Biochemist: The surface this antibody Fv covers is two helices and the neighbouring loops and strands of an AsnC/Lrp ligand-binding domain protein, a transcription regulator from the TACK group.

The target sequence is: MILVSACVLIRTSHGKFKEAVERIQQIKGVARVFPVLGRYDAVADVECPSISELGSTVVRISRLAGVVFTETLVEVQKQE

The starting antibody is: VH: QVQLVQSGAEVKKPGASVKVSCKGSGYDFTDKPIHWVRQAPGQRLEWIGEISPLFGTARYNQKFKGRVTLTVDISASTAYMELSSLRSEDTAVYYCARLTHYITQTFIWGQGTLVTVSS VL: DVVMTQSPLSLPVTPGEPASISCRSSQSLDDEDGDTDLNWYLQKPGQSPQLLIYGVSNRASGVPDRFSGSGSGTDFTLKISRVEAEDVGVYYCMQFLDLRMTFGQGTKVEIK

Structure prediction before any mutation:
């Protein structure tokens, strides 16, 4: 099965960083999530069977308490 | 393949402590938290808590009133559950479990560790 | 906290006959996306729990098609169309929507 892969950039509100990241670790479709420095506070690697399911995963991340903003970068598939 | 392997069975006296280990392999240990569950004879499976290796942060079932401590050793890819002030009702099989990353939202389980508390 | 309630708690069956297990949750298990977080596990004697059904009705890999799940909201059912000897054990419904594993009491299925 070919998976749709994406990178979700996450900004969290003050004081909610660790809690938000640990909850994101347990959302279906999220392979890993790790802290970063910069405009965003964390990055999640997401793998889903479809664009529709990717959208659902992104919505779940964005609705968590402490998540202020997300930006999703969908991987461009290599040609065979 | 992803595996969770637990330490062996233990016999303890009331008032003592027990520390059960759960070694993960086949994945990056910091990617997912480890959950701990127990099953006393004739009882349902009961959630004890979880620990995220990423920050070492644990969440606990309040029923255990601070008697449980969850820790990790990232370099050994091992999670630990320590239960103190043991009582006879703590006799149970203790399981660790890890969440998968697919949309199935399912768990991989350790083999279980029998802890017997008897005088 | 979510409470999961199973019935029956004991289910003696004759091989080849159907079996049905009910699970009720104290709160809806539907998430905001319309997915439902209800899972079924089988624990065979001396073994750790093994996943049978996830997301109400999806069979885990290697699970025979005689197992099926249904339900929504707070009421769920696991059915075994023809019980076989290897199906003996304790069946649990489980939810993880609140990031806590909450199990029903278990239903012990055994051959009469």
């Amino acid at each position: 099965m070919i998976l749709v892969s994406a990178c979700v950039l996450i900004r969290t509100s003050h004081g909610k960083f660790k809690e938000a990241v640990e909850r994101i670790q347990q959302i279906k479709g999220v392979a890993r999530v790790f802290p970063v420095l910069g405009r965003y506070d964390a990055v999640a690697d997401v793998e889903c069977p479809s664009i529709s399911e990717l959208g659902s995963t992104v919505v779940r991340i964005s609705r968590l308490a402490g998540v202020v903003f997300t930006e999703t970068l969908v991987e461009v598939q290599k040609q065979e | 393949q992803v595996q969770l392997v637990q330490s062996g069975a233990e016999v303890k006296k009331p008032g003592a402590s027990v520390k059960v280990s759960c070694k993960g392999s086949g994945y990056d240990f910091t990617d997912k938290p480890i959950h701990w569950v127990r099953q006393a004879p004739g009882q349902r499976l009961e959630w004890i808590g979880e620990i995220s290796p990423l920050f070492g942060t644990a969440r606990y079932n309040q029923k255990f009133k601070g008697r449980v401590t969850l820790t990790v050793d990232i370099s050994a890819s091992t999670a630990y559950m320590e239960l103190s002030s043991l009582r006879s009702e703590d006799t149970a099989v203790y399981y660790c479990a890890r969440l998968t990353h697919y949309i199935t939202q399912t768990f991989i389980w350790g083999q279980g560790t029998l802890v017997t508390v008897s005088s | 906290d979510v409470v999961m309630t199973q019935s029956p708690l004991s289910l003696p069956v004759t091989p080849g006959e159907p079996a049905s297990i009910s699970c009720r949750s104290s709160q809806s298990l539907d998430d905001e996306d319309g997915d439902t977080d209800l899972n079924w596990y089988l624990q065979k004697p001396g073994q750790s729990p093994q996943l049978l059904i996830y997301g109400v009705s999806n069979r885990a890999s290697g699970v025979p098609d005689r197992f099926s799940g249904s339900g929504s909201g707070t009421d769920f059912t696991l059915k075994i169309s023809r019980v076989e000897a290897e199906d003996v054990g304790v069946y649990y419904c489980m939810q993880f929507l609140d990031l806590r594993m909450t199990f029903g009491q278990g239903t012990k299925v055994e051959i009469k």

How should I read the comparisons?

Structural biologist: Every structure and outcome here is computed, and none is measured experimentally. Numbering runs sequentially along each chain, not by an antibody scheme. Each mutant is built on and compared with the baseline, the best design so far.

Biochemist: What does heavy-chain E to D at position 50 do?

Structural biologist: E50 only grazes target Q26. Affinity is expected to stay about the same, so the baseline stands. The shorter aspartate keeps both the charge and that marginal contact.

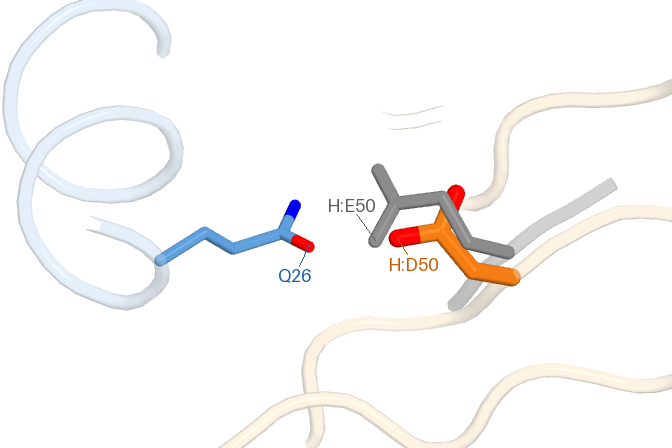
Heavy-chain E to D at position 50, with the old side chain gray, the new one orange and target Q26 blue. Throughout, dashed lines are the polar contacts of just the one model drawn; the text counts only contacts that most of the models share.

Biochemist: And heavy-chain I to F at position 103?

Structural biologist: I103 rests against target K28 and P49. The substitution is expected to enhance affinity and joins the baseline. Phenylalanine keeps both partners, and its broad ring probably covers them better, although heavy-chain H101 loses a backbone hydrogen bond to target G29.

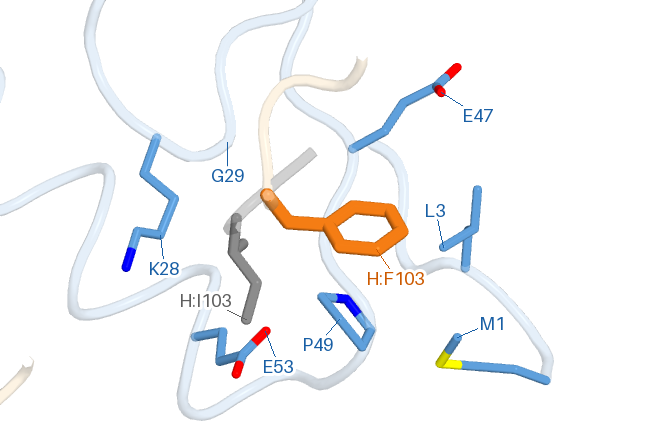
Heavy-chain I to F at position 103, near target K28, P49 and E53.

Biochemist: What about light-chain D to F at position 33?

Structural biologist: D33 forms salt bridges with target R60 and R63. Replacing it is expected to enhance affinity, making this mutant the baseline. The ring lies against target S56, V59 and R60, suggesting that covering this helical surface is worth more than the charge pairs.

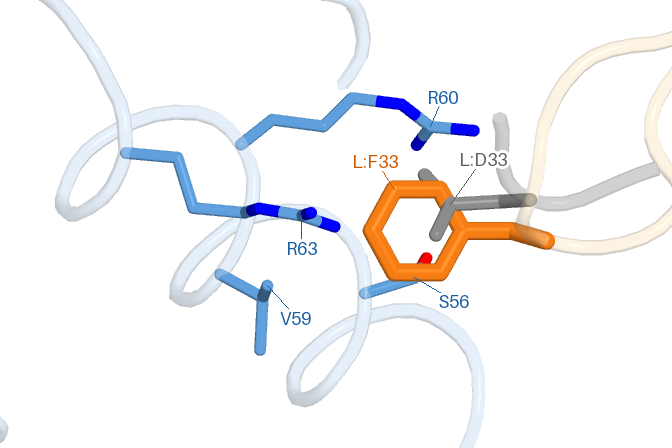
Light-chain D to F at position 33, with target S56, V59, R60 and R63.

Biochemist: Suppose heavy-chain F to D at position 103 accompanies light-chain F to D at position 33.

Structural biologist: The heavy-chain ring now touches target K28, G29, C48, P49 and E53; the light-chain ring covers target S56, V59 and R60. Together, the substitutions are expected to reduce affinity. Light-chain D33 regains its salt bridges, but heavy-chain D103 retains only target P49. Lost packing is the likely cost, and both phenylalanines stay.

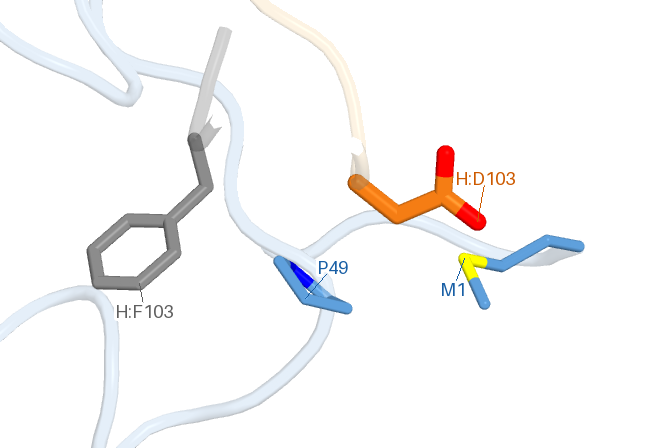
Heavy-chain F to D at position 103, near target M1 and P49, with the old binder overlaid on the new pose.

Biochemist: How does light-chain F to T at position 96 fare?

Structural biologist: F96 leans on target Q26, and threonine is expected to reduce affinity. Probably too short, it makes no lasting target contact. The salt bridge from light-chain D37 to target K28 also disappears.

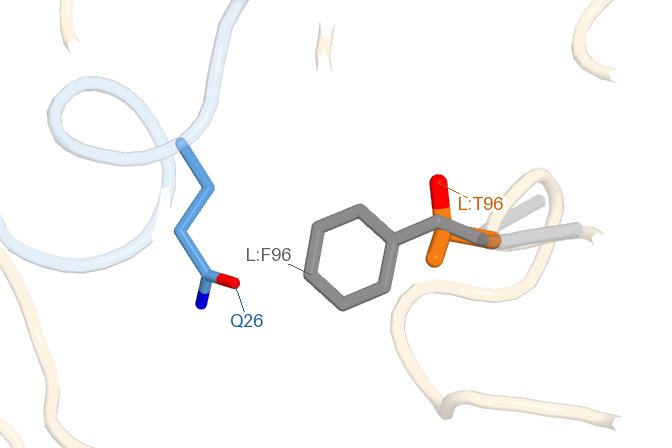
Light-chain F to T at position 96, beside target Q26.

Biochemist: And heavy-chain L to R at position 54?

Structural biologist: L54 brushes target V21, Q25 and V33. Arginine is expected to reduce affinity, even though it hydrogen-bonds to the target V33 backbone and meets F34 and P35. Heavy-chain D31 loses its backbone hydrogen bond to target Q25, which may outweigh those gains.

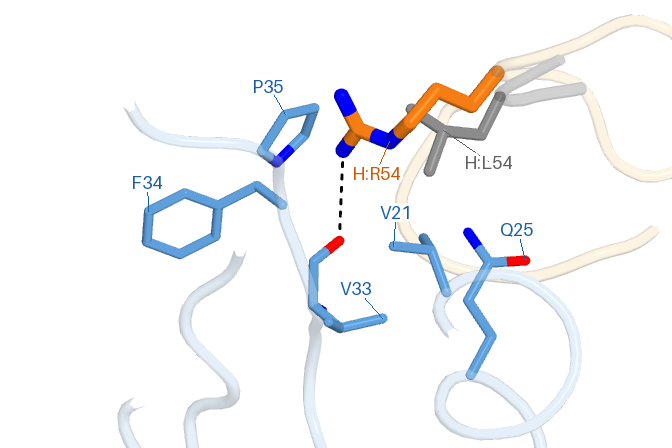
Heavy-chain L to R at position 54, with target Q25, V33, F34 and P35.

Biochemist: What of heavy-chain T to H at position 57 with light-chain D to W at position 35?

Structural biologist: The threonine hydrogen-bonds to target E22, while the aspartate pairs with target K28 and R60. This mutant is expected to reduce affinity. Histidine keeps the hydrogen bond and reaches target K18. Tryptophan touches target K28 without pairing its charge, and light-chain D37 loses its bridge too. The missing salt bridges may be responsible, though neither substitution is isolated.

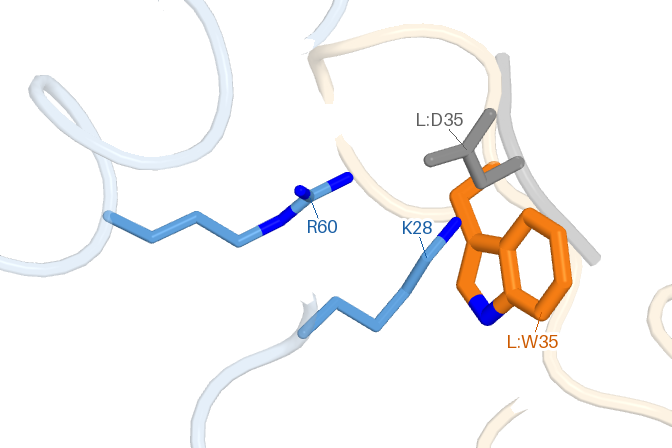
Light-chain D to W at position 35, beside target K28 and R60.

Biochemist: Take heavy-chain K to Y at position 32 and P to D at position 33.

Structural biologist: The lysine hydrogen-bonds to the backbone of target Q25 and V30, and the proline sits against target Q25 and Q26. The pair is expected to reduce affinity sharply. The modelled complex is too uncertain to reveal new contacts or a cause.

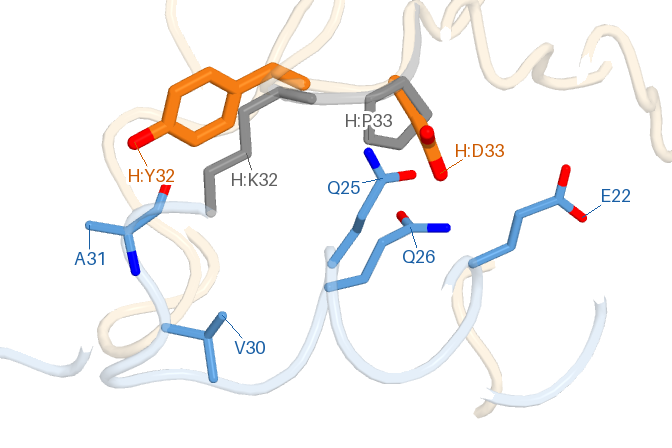
Heavy-chain K to Y at position 32 and P to D at position 33, overlaid on the earlier pose near target Q25, Q26 and V30.

Biochemist: And heavy-chain P to G at position 33 with light-chain E to Y at position 32?

Structural biologist: The proline contacts target Q25 and Q26; the glutamate forms a salt bridge with target R63. A large reduction in affinity is expected. Glycine holds no steady contact, and tyrosine touches the arginine without a charge to offer. Either loss could matter.

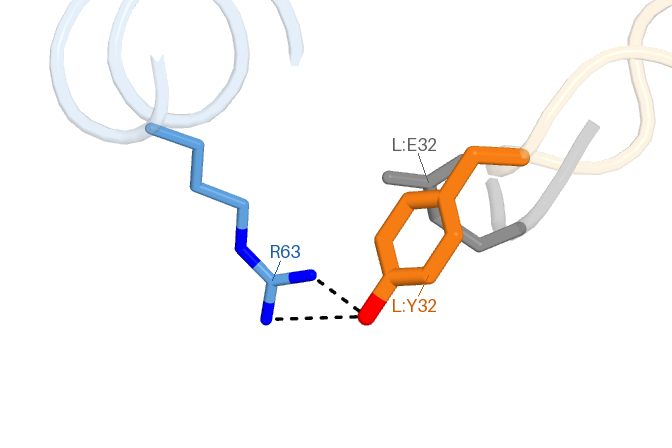
Light-chain E to Y at position 32, beside target R63.

Biochemist: What happens with heavy-chain T to Y at position 57 plus light-chain F to H at position 96?

Structural biologist: The originals engage target E22 and Q26, respectively. Changing both is expected to reduce affinity greatly. Tyrosine touches target E22 without the hydrogen bond, and histidine has no stable partner. Heavy-chain R59 gains a salt bridge to target E22, but it also nears target R23, while heavy-chain E50 nears target E22. Those like charges may add a penalty.

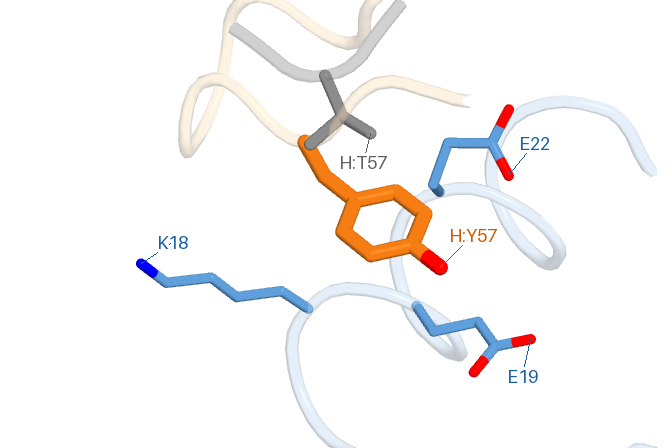
Heavy-chain T to Y at position 57, with target K18, E19 and E22.

Biochemist: Consider heavy-chain L to S at position 99 with light-chain L to I at position 99.

Structural biologist: Both leucines contact target Q26, and the light-chain one also reaches target R23. The combination is expected to reduce affinity markedly. Serine loses contact, isoleucine keeps only target Q26, and heavy-chain H35 loses its hydrogen bond to that glutamine. The enclosure around it probably loosens.

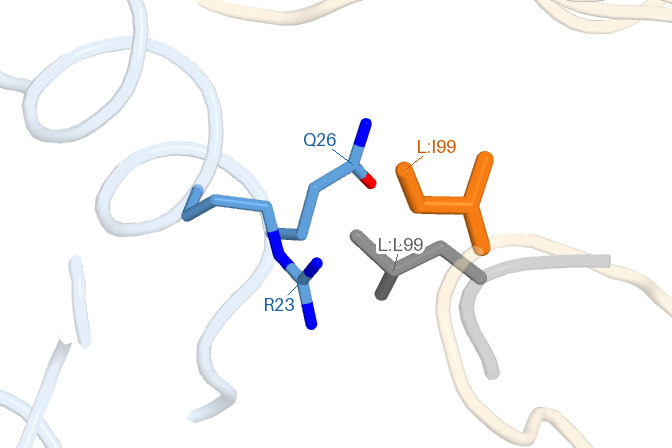
Light-chain L to I at position 99, near target R23 and Q26.

Biochemist: And light-chain F to R at position 33 with D to N at position 35?

Structural biologist: The phenylalanine covers target S56, V59 and R60, and the aspartate bridges to target K28 and R60. Reduced affinity is expected. Both new residues hydrogen-bond to target S56, and arginine also bonds to the target S52 backbone. These bonds apparently cannot replace a ring and a negative charge beside a basic patch.

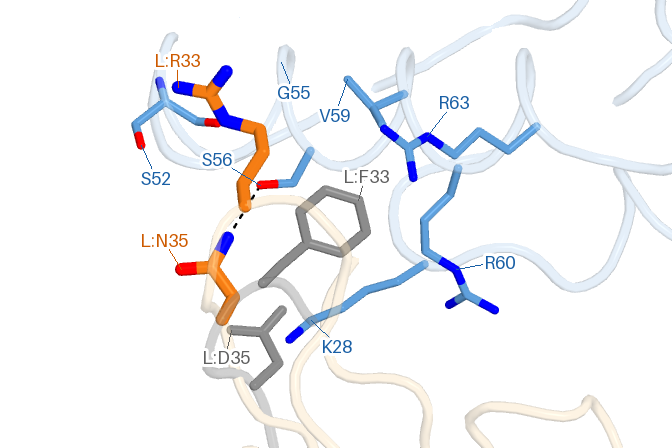
Light-chain F to R at position 33 and D to N at position 35, with target K28, S52, S56 and R60.

Biochemist: What about heavy-chain L to Q at position 54?

Structural biologist: The leucine lightly contacts target V21, Q25 and V33. Glutamine is expected to reduce affinity. It hydrogen-bonds to target Q25, but heavy-chain D31 loses its backbone bond there, just as with arginine. Longer polar side chains may unsettle the neighbouring loop.

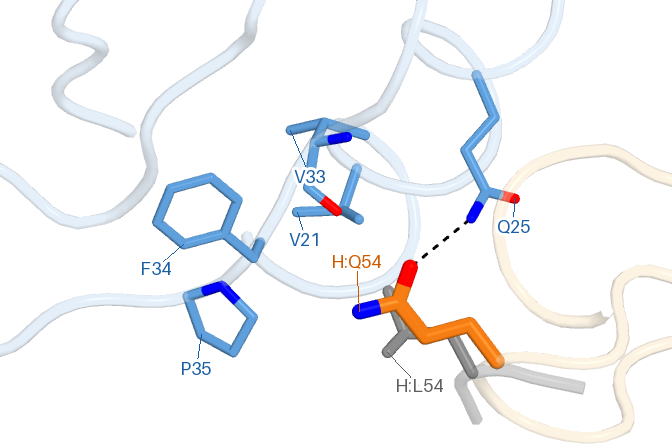
Heavy-chain L to Q at position 54, near target V21, Q25 and V33.

Biochemist: And heavy-chain P to Q at position 33 with Y to T at position 102?

Structural biologist: The proline rests on target Q25 and Q26, while the tyrosine skims target K28 and G29. This mutant is expected to enhance affinity, and both substitutions enter the baseline. Glutamine preserves the packing and adds hydrogen bonds to target Q25 and the E22 backbone, although heavy-chain S52 loses its bond to target Q25. Threonine remains peripheral. The new bonds are a plausible reason, but the two contributions cannot be separated.

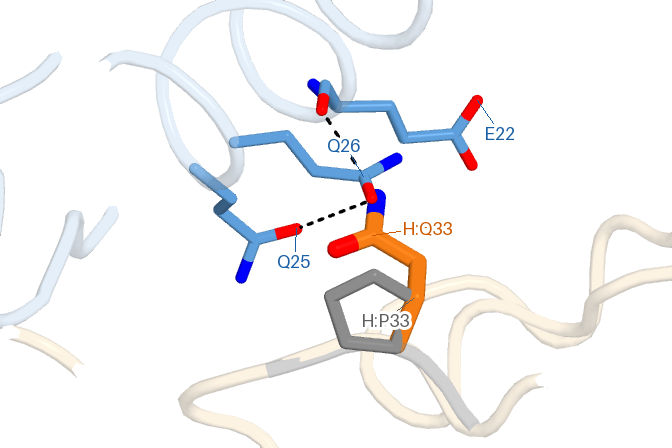
Heavy-chain P to Q at position 33, with target E22, Q25 and Q26.

Biochemist: How about light-chain D to G at position 37 and F to V at position 96?

Structural biologist: The aspartate pairs with target K28, and the phenylalanine now only grazes target Q26. Shrinking both is expected to reduce affinity. Neither replacement keeps a steady contact, and light-chain L99 leaves target R23. Lost charge pairing and looser packing may both contribute.

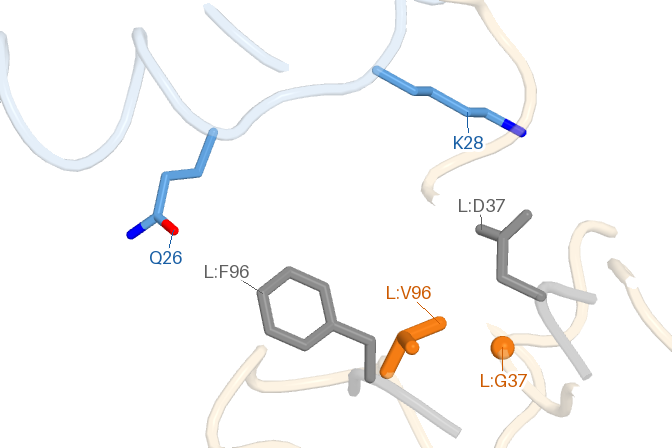
Light-chain D to G at position 37 and F to V at position 96, near target Q26 and K28.

Biochemist: And heavy-chain Q to N at position 33 with light-chain E to Y at position 32?

Structural biologist: The glutamine bonds to target E22 and Q25, and the glutamate pairs with target R63. These substitutions are expected to reduce affinity steeply. Both replacements make only glancing contact, and heavy-chain H35 and E50 lose hydrogen bonds to target Q26. Asparagine may be too short, though the lost salt bridge could also count.

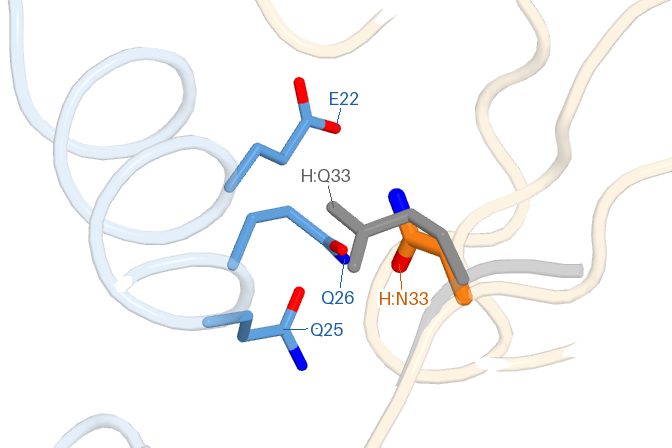
Heavy-chain Q to N at position 33, with target E22, Q25 and Q26.

Biochemist: Which design comes out best overall?

Structural biologist: The one carrying heavy-chain Q33, T102 and F103 with light-chain F33. That set is expected to enhance affinity greatly over the start, and its modelled interface is confident.

Its sequence is: VH: QVQLVQSGAEVKKPGASVKVSCKGSGYDFTDKQIHWVRQAPGQRLEWIGEISPLFGTARYNQKFKGRVTLTVDISASTAYMELSSLRSEDTAVYYCARLTHTFTQTFIWGQGTLVTVSS VL: DVVMTQSPLSLPVTPGEPASISCRSSQSLDDEFGDTDLNWYLQKPGQSPQLLIYGVSNRASGVPDRFSGSGSGTDFTLKISRVEAEDVGVYYCMQFLDLRMTFGQGTKVEIK

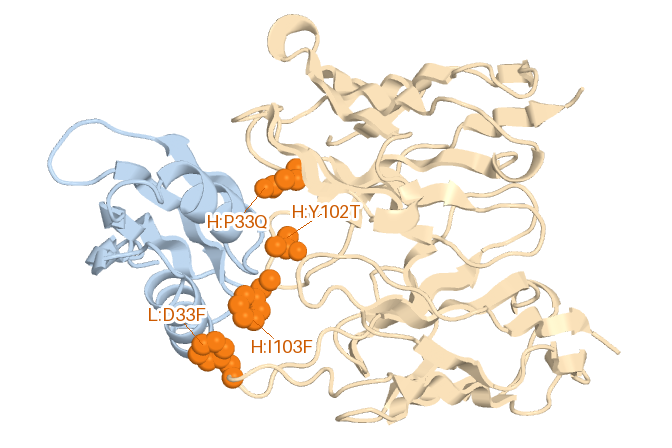
The final complex, with the target pale blue, the binder pale orange and side chains that differ from the start as orange spheres.

Biochemist: So what does this target want from a binder?

Structural biologist: The predictions favor surrounding target E22, Q25 and Q26 with hydrogen-bonding partners, namely heavy-chain K32, Q33, H35 and T57. Nonpolar support comes from heavy-chain L54 and F55, light-chain F96 and L99 of both chains. They also favor phenylalanine at heavy-chain 103, against target K28 and P49, and at light-chain 33, against target S56, V59 and R60. Acidic light-chain residues at 31, 32, 35 and 37 complement target K28, R60 and R63.

They disfavor shrinking the residues around target Q26, putting charges in place of those two rings, stripping away those acids, or placing long polar side chains at heavy-chain 54, though much of this rests on paired substitutions. A new hydrogen bond looks most useful when the packing around it survives.